User: A lone glutamate sits among the strand residues of this site, in otherwise hydrophobic and basic company. The target is a bacterial phosphoesterase, possibly a single domain of it, and the binder is a nanobody.

Target sequence: MKIVVMSDTHLERVTDRFESLCAAYCEGADLVIHLGDWARHSVLNFLERYPLEAVAGNMDDSGIHERLPVKKVIRVRGHRLGIIHGWGSPVGLRHRLMDEFENVEAILFGHTHQALQLVEHGIFWFNPGSVYLGRGERANSLGILNIEDRITGEIVTL

Starting nanobody: DVQLVESGGGLVQPGGSLRLSCAASGDILRLLLAGWYRQAPGKQRELVATIDYFGTTRYADSVKGRFTISRDNAKNTVYLQMNSLRPEDTAVYYCNALASISREVVDDYWGQGTLVTVSS

Computed backbone of the complex, before any changes:
Amino acid sequence: MKIVVMSDTHLERVTDRFESLCAAYCEGADLVIHLGDWARHSVLNFLERYPLEAVAGNMDDSGIHERLPVKKVIRVRGHRLGIIHGWGSPVGLRHRLMDEFENVEAILFGHTHQALQLVEHGIFWFNPGSVYLGRGERANSLGILNIEDRITGEIVTL
Amino acid sequence: DVQLVESGGGLVQPGGSLRLSCAASGDILRLLLAGWYRQAPGKQRELVATIDYFGTTRYADSVKGRFTISRDNAKNTVYLQMNSLRPEDTAVYYCNALASISREVVDDYWGQGTLVTVSS
């Protein structure tokens, strides 16, 4: 099971660069996950062409929040994954996010724009980083998860 | 509660055809990804074919050109047309679906399996 994980696109519109990025990485993925901060409905509408599961982020408007939950639990191949954008200071963030879920093996999150992959307190923590820096001017990173008998991850520098 | 029910298995001669069906019932918002897996006696379960919500398909190399996966989103049903069947296609065939069951929950479901036997 191959999952592409994106977060914090912060795009005002779908650009040719974003279309090309999705064609390169999302084609052939079993699932695409977006962890929030889109910023516009047009980006969400575009990603719905893939097998998408997503949450809303802090900077997303009421229209996106109307369509997307703030957190989600995904069960794949017997593994429970919590997905959530995150909020507040990076300090203590993972502790706060632990309280949002029960019995998850992994928590996928965004918000900090900093790619992260580690195991802490028996949880696999994964942040793909932001897809873009600035206002969509520079590509930055995304994540790839492979889920079989265990969860493995890779951060892809764009 | 969500259930996957397979049908269409049976005994068939080499070179024959079968059509498998997998109907999903229960409170389902959307079938995101569906597929067929198979397990021969003493072997690990292997992927046969997948189809996503938009009709994008993938096949194991061993079945390409012989098997066709399709879906009917209105009926929450997935099909596997198996042509040019060979003895090595003999297995229990399992339906699998990744389904959104609420705004906040996506879950993975398996059918009970249907036996396909290819023998003269």

Reply: All structures and outcomes here are computed, so every statement about binding is a prediction rather than a measurement. Numbering runs sequentially along each chain, with no antibody scheme. The starting nanobody, our initial working design, has no reliable modelled placement on the target.

User: Does binding get better or worse with Glu104→Thr in the binder's CDR3?

Reply: Worse, the predictions suggest. The edit removes a negative charge, but neither version docks convincingly, so no contact explains the decline. Glu104 stays.

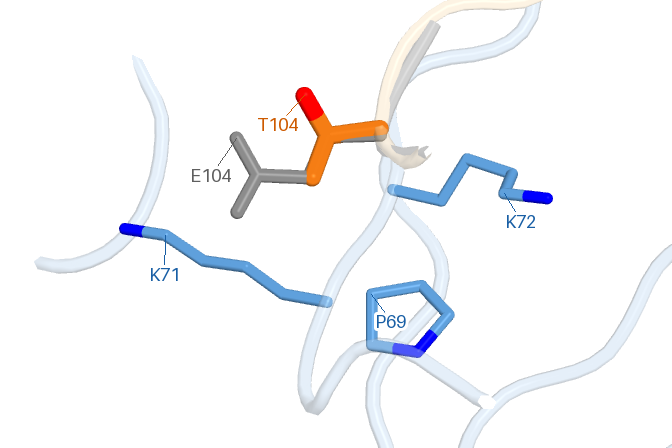
Glu104→Thr with target Pro69, Lys71 and Lys72; close-ups show the old side chain in gray, the new in orange and target residues in blue. The close-ups each come from a single predicted structure, whose polar contacts are dashed; the text follows the consensus of the predictions, so the two can differ.

User: How does Leu33→Tyr in CDR1 affect recognition?

Reply: Predicted recognition suffers. Tyrosine is bulkier and more polar, but with the mutant's placement also uncertain, the cause is unclear. Leu33 stays.

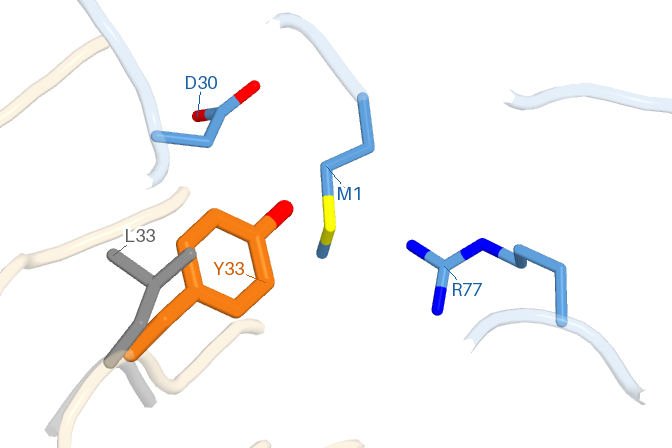
Leu33→Tyr with target Met1, Asp30 and Arg77.

User: Would Arg58→Leu in CDR2 be a step backward?

Reply: Yes, computed binding worsens. A hydrophobic side chain replaces a positive one, again without a trustworthy complex to interpret. Arg58 stays.

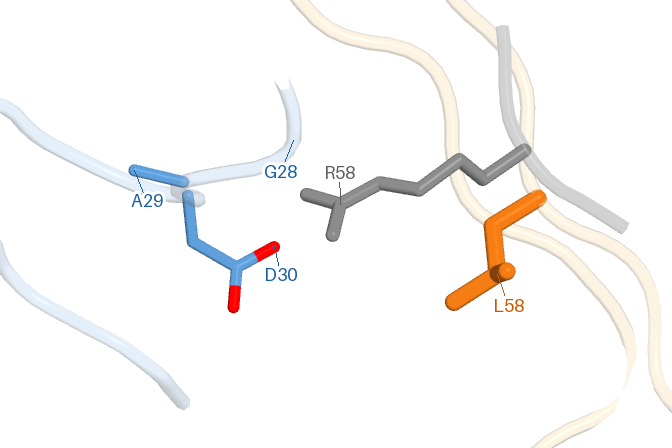
Arg58→Leu with target Gly28, Ala29 and Asp30.

User: Is the CDR3 mutant Ser100→Arg a stronger or weaker binder than the working design?

Reply: A stronger one, by prediction, and a defined complex appears. The arginine forms a salt bridge with target Glu53 and hydrogen-bonds to the backbone of target Leu52. Its reach and charge probably anchor the loop, despite the like charge of target Lys72 nearby. Arg100 joins the working design.

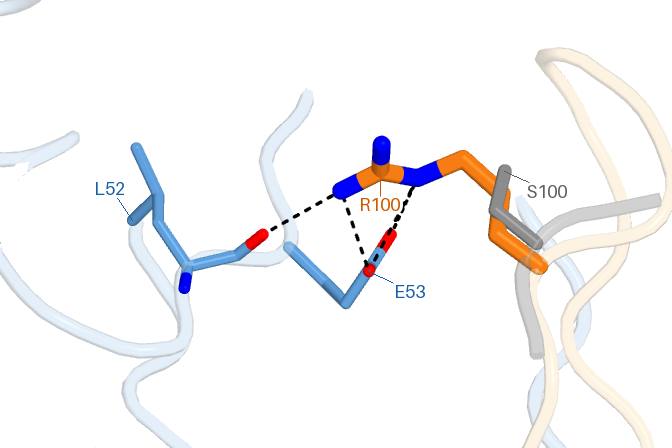
Ser100→Arg with target Leu52 and Glu53.

User: Would you expect Arg100→Ser with Ile101→Ala to help the binder engage?

Reply: No, it should hinder engagement severely, and the model no longer settles on a placement. Binder Ile101 has no consistent target contact, whereas serine gives up the arginine's links to target Leu52 and Glu53. That loss is the likelier cause, though the edits are not separated. Neither is kept.

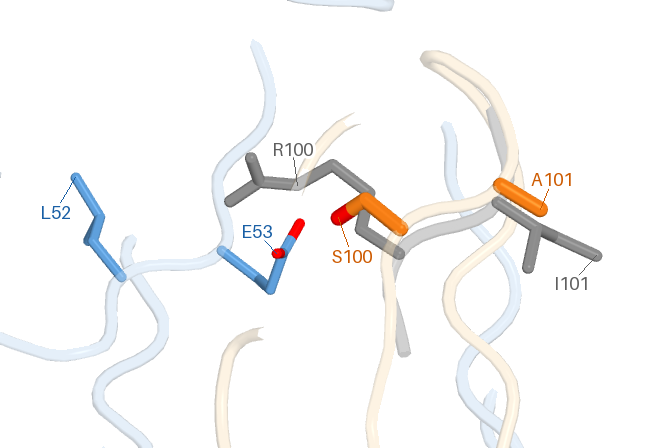
Arg100→Ser and Ile101→Ala with target Leu52 and Glu53.

User: Is binding better or worse with Val106→Thr in CDR3?

Reply: Better, according to the model. Valine rests against target Glu53 and Ile74 while its backbone pairs with target Val73 and Arg75. The similarly shaped threonine preserves all this and adds hydrogen bonds to target Glu53 and Lys72, so its hydroxyl seems to suit these charged neighbours.

Elsewhere, binder Arg103 gains packing on target Leu68 and Pro69, and binder Arg58 on target Gly28, while binder Phe54 leaves target Tyr50. Thr106 is carried forward.

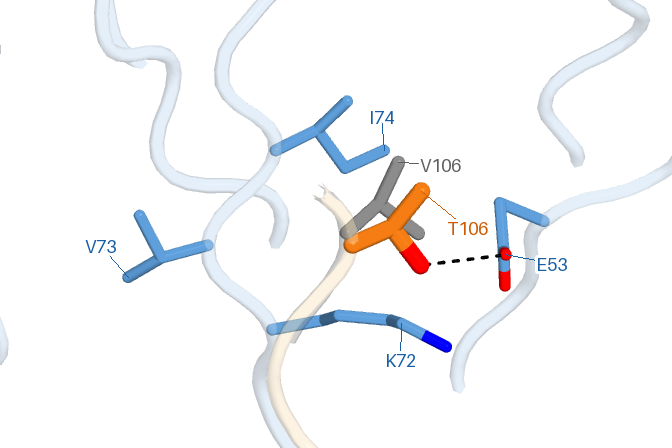
Val106→Thr with target Glu53, Lys72, Val73 and Ile74.

User: What does Arg100→Lys do to recognition?

Reply: Predicted recognition suffers badly. Lysine makes the same links to target Leu52 and Glu53, so the local contacts do not explain the drop. Binder Arg58 and Arg103 lose packing on target Gly28 and Pro69 respectively, while binder Leu32 gains it on target Pro51. Arginine's broad, flat tip may hold the loop more precisely. Arg100 stays.

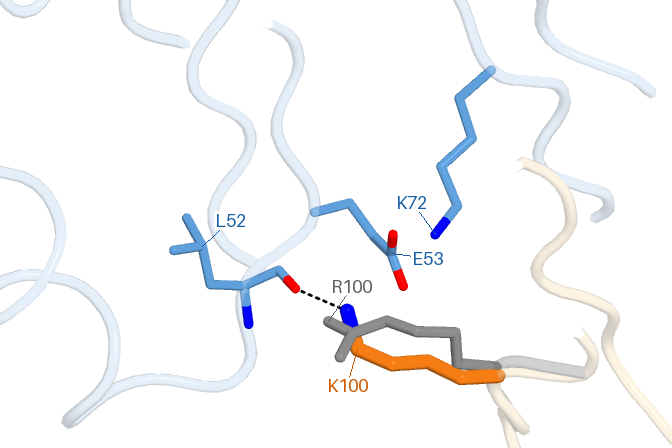
Arg100→Lys with target Leu52, Glu53 and Lys72.

User: Would Val105→Glu with Asp107→Tyr, both in CDR3, set the binder back?

Reply: No, it is a predicted step forward. Position 105 only grazes target Lys72 and Val73, before and after. Tyr107 gives up aspartate's salt bridge with target Arg75 but still lies against that residue and adds a hydrogen bond to target Arg80. Binder Asp108 takes over the salt bridge, which may offset the lost charge at 107.

Among other shifts, hydrogen bonds from binder Asn96 to target Arg77 and binder Thr106 to target Lys72 disappear. Both edits enter the working design, and neither can be credited alone.

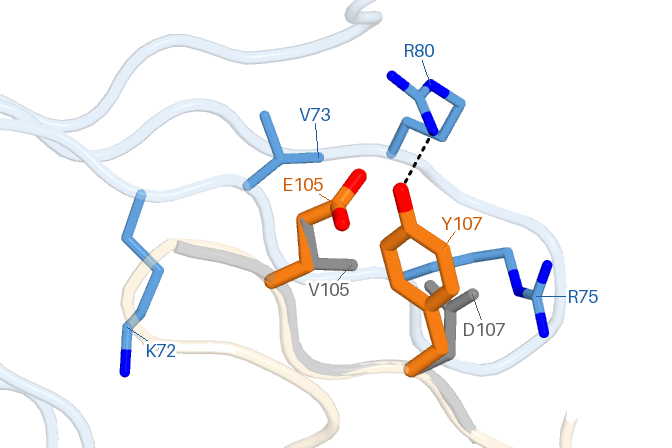
Val105→Glu and Asp107→Tyr with target Lys72, Val73, Arg75 and Arg80.

User: Does Arg100→Tyr with Arg103→Thr make a stronger or weaker binder?

Reply: A much weaker one in the predictions, with no dependable docking. In the working design, Arg100 pairs with target Glu53, while Arg103 hydrogen-bonds to the target backbone from His65 through Leu68 and packs against Leu68 and Pro69. Tyrosine lacks the charge, and threonine lacks both charge and reach. Either loss could matter, and both arginines stay.

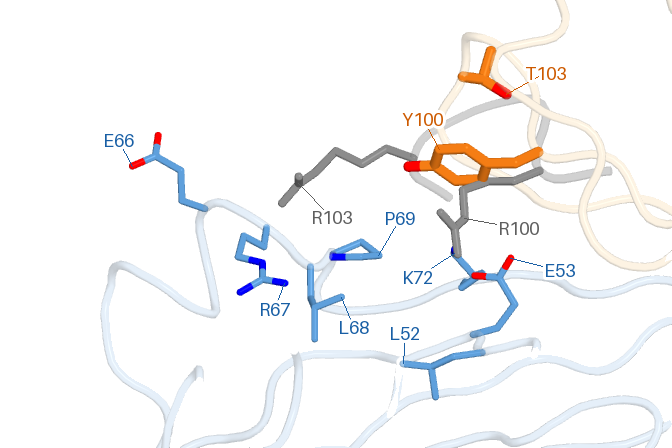
Arg100→Tyr and Arg103→Thr, overlaid on the earlier design's pose, with target Leu52, Glu53, Glu66, Arg67, Leu68, Pro69 and Lys72.

User: Should Asp108→Tyr in CDR3 help engagement?

Reply: No, it is expected to hinder it greatly, leaving the placement unresolved. Aspartate bridges to target Arg75, pairs with its backbone, touches target Val76 and hydrogen-bonds to the backbone of target Arg77. A large neutral ring probably makes a poor substitute for an acid between these arginines. The edit is dropped.

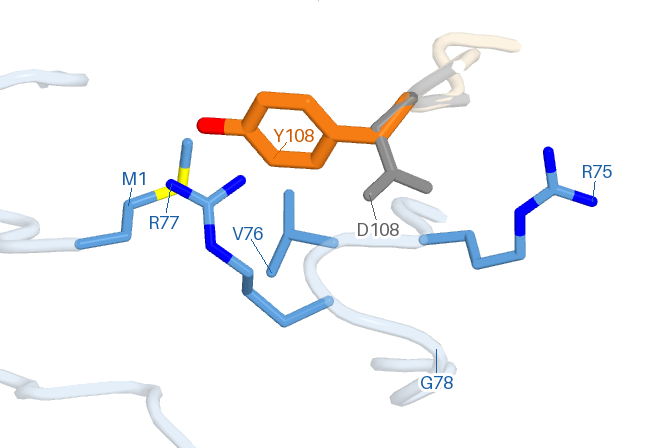
Asp108→Tyr, overlaid on the earlier design's pose, with target Met1, Arg75, Val76, Arg77 and Gly78.

User: Does binding get better or worse with Thr106→Leu?

Reply: Far worse, by prediction, and no credible complex remains. Leucine cannot make threonine's hydrogen bond to target Glu53, but valine docks without it too. Shape is the likelier issue: valine and threonine are compact and beta-branched, which suits backbone pairing with target Val73 and Arg75, while leucine extends farther. Thr106 stays.

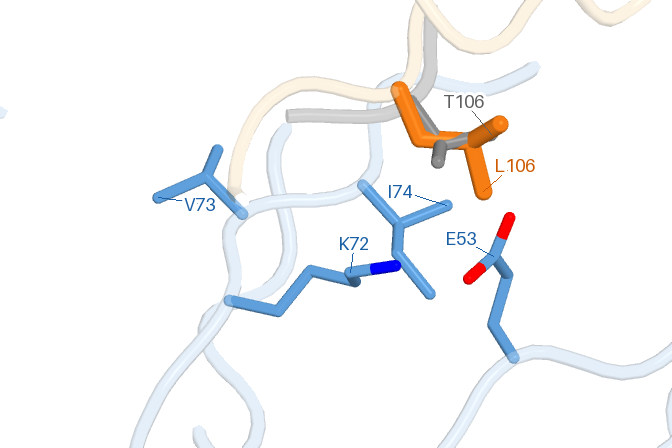
Thr106→Leu, overlaid on the earlier design's pose, with target Glu53, Lys72, Val73 and Ile74.

User: How does Leu32→Met in CDR1 affect recognition?

Reply: Modelled recognition looks essentially the same. Leucine sits against target Pro51 and Glu53, and methionine keeps those contacts while also reaching target Leu52. Binder Phe54 regains target Tyr50. Either hydrophobic side chain seems adequate, and the working design retains Leu32.

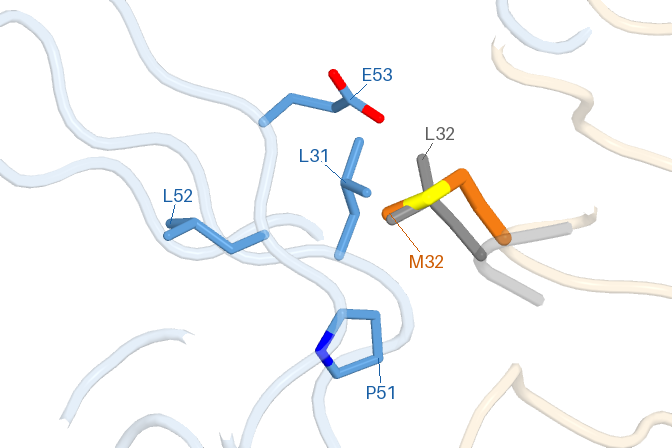
Leu32→Met with target Leu31, Pro51, Leu52 and Glu53.

User: Would Glu104→Leu with Glu105→Tyr be a step backward?

Reply: No, the prediction is more like standing still. Position 104 bonds to target Val73 through its backbone, which leucine does equally well. Tyr105 packs on Val73 where glutamate only brushes it, and binder Ser102 and Thr106 gain hydrogen bonds to target Lys72. These additions bring no net benefit, so both glutamates remain.

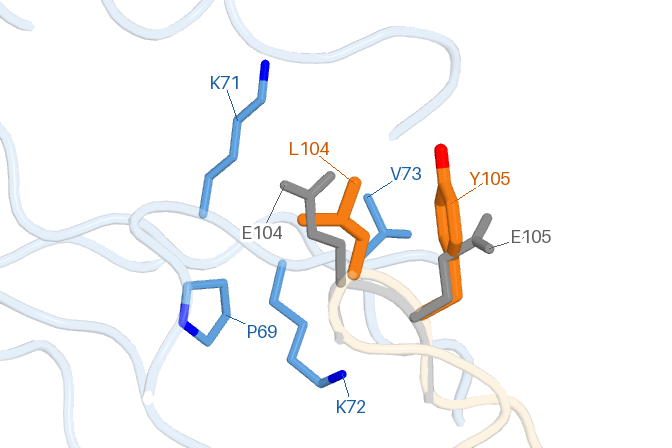
Glu104→Leu and Glu105→Tyr with target Pro69, Lys71, Lys72 and Val73.

User: Is the Asp108→Glu mutant a stronger or weaker binder?

Reply: A stronger one, the model suggests. Glutamate preserves the backbone pairing with target Arg75, the contact with target Val76 and the hydrogen bond to target Arg77's backbone. Its salt bridge moves from Arg75 to Arg77, which it also packs against, so the extra methylene appears to place the charge better. Binder Leu32 now reaches target Leu52, and binder Arg58 touches target Gly28. Glu108 joins the working design.

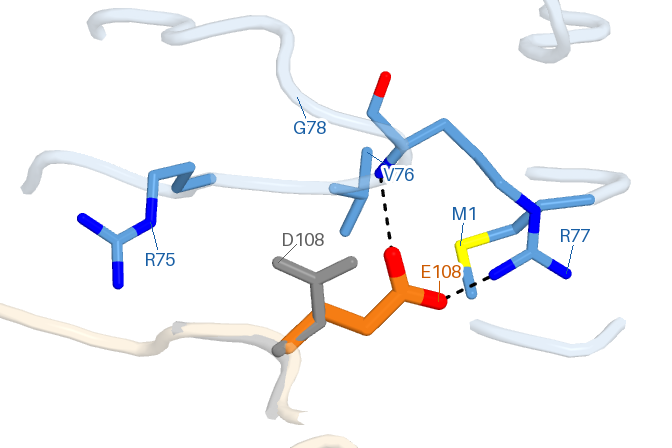
Asp108→Glu with target Met1, Arg75, Val76, Arg77 and Gly78.

User: Would you expect Phe54→Arg in CDR2, with Thr106→Glu, to help engagement?

Reply: No, it should hinder engagement sharply, and the modelled placement becomes unreliable. Binder Phe54 only skims target Glu48 and Arg49. At 106, glutamate replaces a compact hydrogen-bond partner of target Glu53 with a longer, like-charged side chain. Repulsion there is plausible, but the arginine may contribute too. Neither edit is kept.

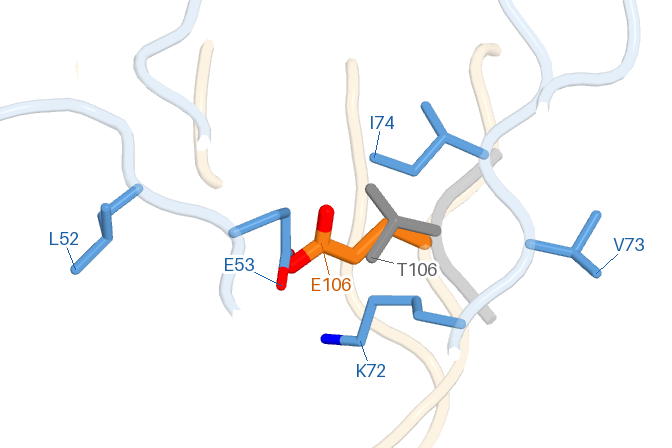
Thr106→Glu, overlaid on the earlier design's pose, with target Leu52, Glu53, Lys72, Val73 and Ile74.

User: Is binding better or worse with Glu108→Gln?

Reply: Much worse, as computed, with no convincing complex. Glutamine is nearly the same size and can still hydrogen-bond, but cannot form the salt bridge with target Arg77. Together with the tyrosine mutant, this points to negative charge as the key property here. Glu108 stays.

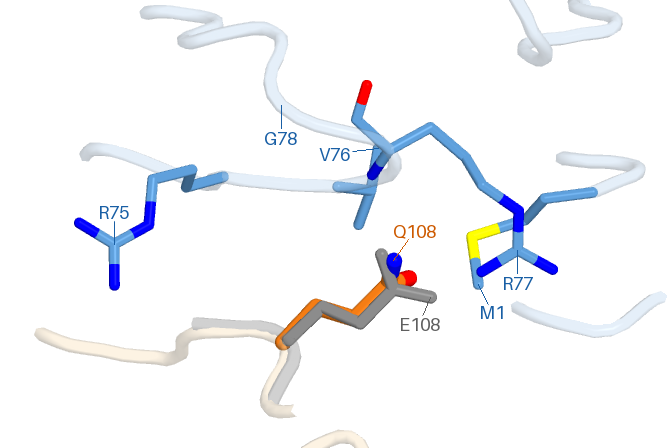
Glu108→Gln, overlaid on the earlier design's pose, with target Met1, Arg75, Val76, Arg77 and Gly78.

User: Which design is best overall?

Reply: The one carrying Ser100→Arg, Val105→Glu, Val106→Thr, Asp107→Tyr and Asp108→Glu. It has a confidently modelled interface and is predicted to bind far better than the start.

Final nanobody: DVQLVESGGGLVQPGGSLRLSCAASGDILRLLLAGWYRQAPGKQRELVATIDYFGTTRYADSVKGRFTISRDNAKNTVYLQMNSLRPEDTAVYYCNALARISREETYEYWGQGTLVTVSS

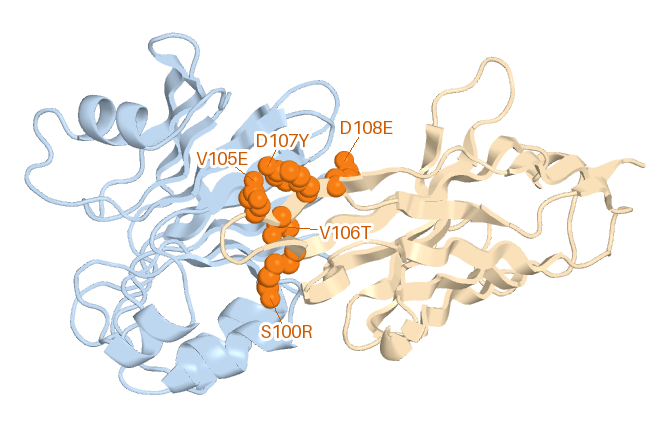
The whole final complex, with the target pale blue, the binder pale orange and side chains that differ from the start as orange spheres.

User: What does this target want from a binder?

Reply: The predictions favor a CDR3 whose backbone, at binder positions 104, 106 and 108, pairs with the target strand at Val73 and Arg75. Along that loop they favor arginine at 100 for target Glu53, a small beta-branched residue at 106, ideally threonine, and an acid at 108, ideally glutamate reaching target Arg77.

Binder Arg103 grips the target backbone around His65 to Leu68, and Tyr107 lies on target Arg75, though neither is tested alone. Binder Leu32 covers target Pro51 to Glu53, binder Arg58 bridges to target Asp30, and framework Tyr37 and Trp110 meet target Arg77. Positions 32, 104 and 105 show some tolerance once the binder is docked.

The predictions argue against replacing Arg100, even with lysine, against longer side chains at 106, and against neutral ones at 108.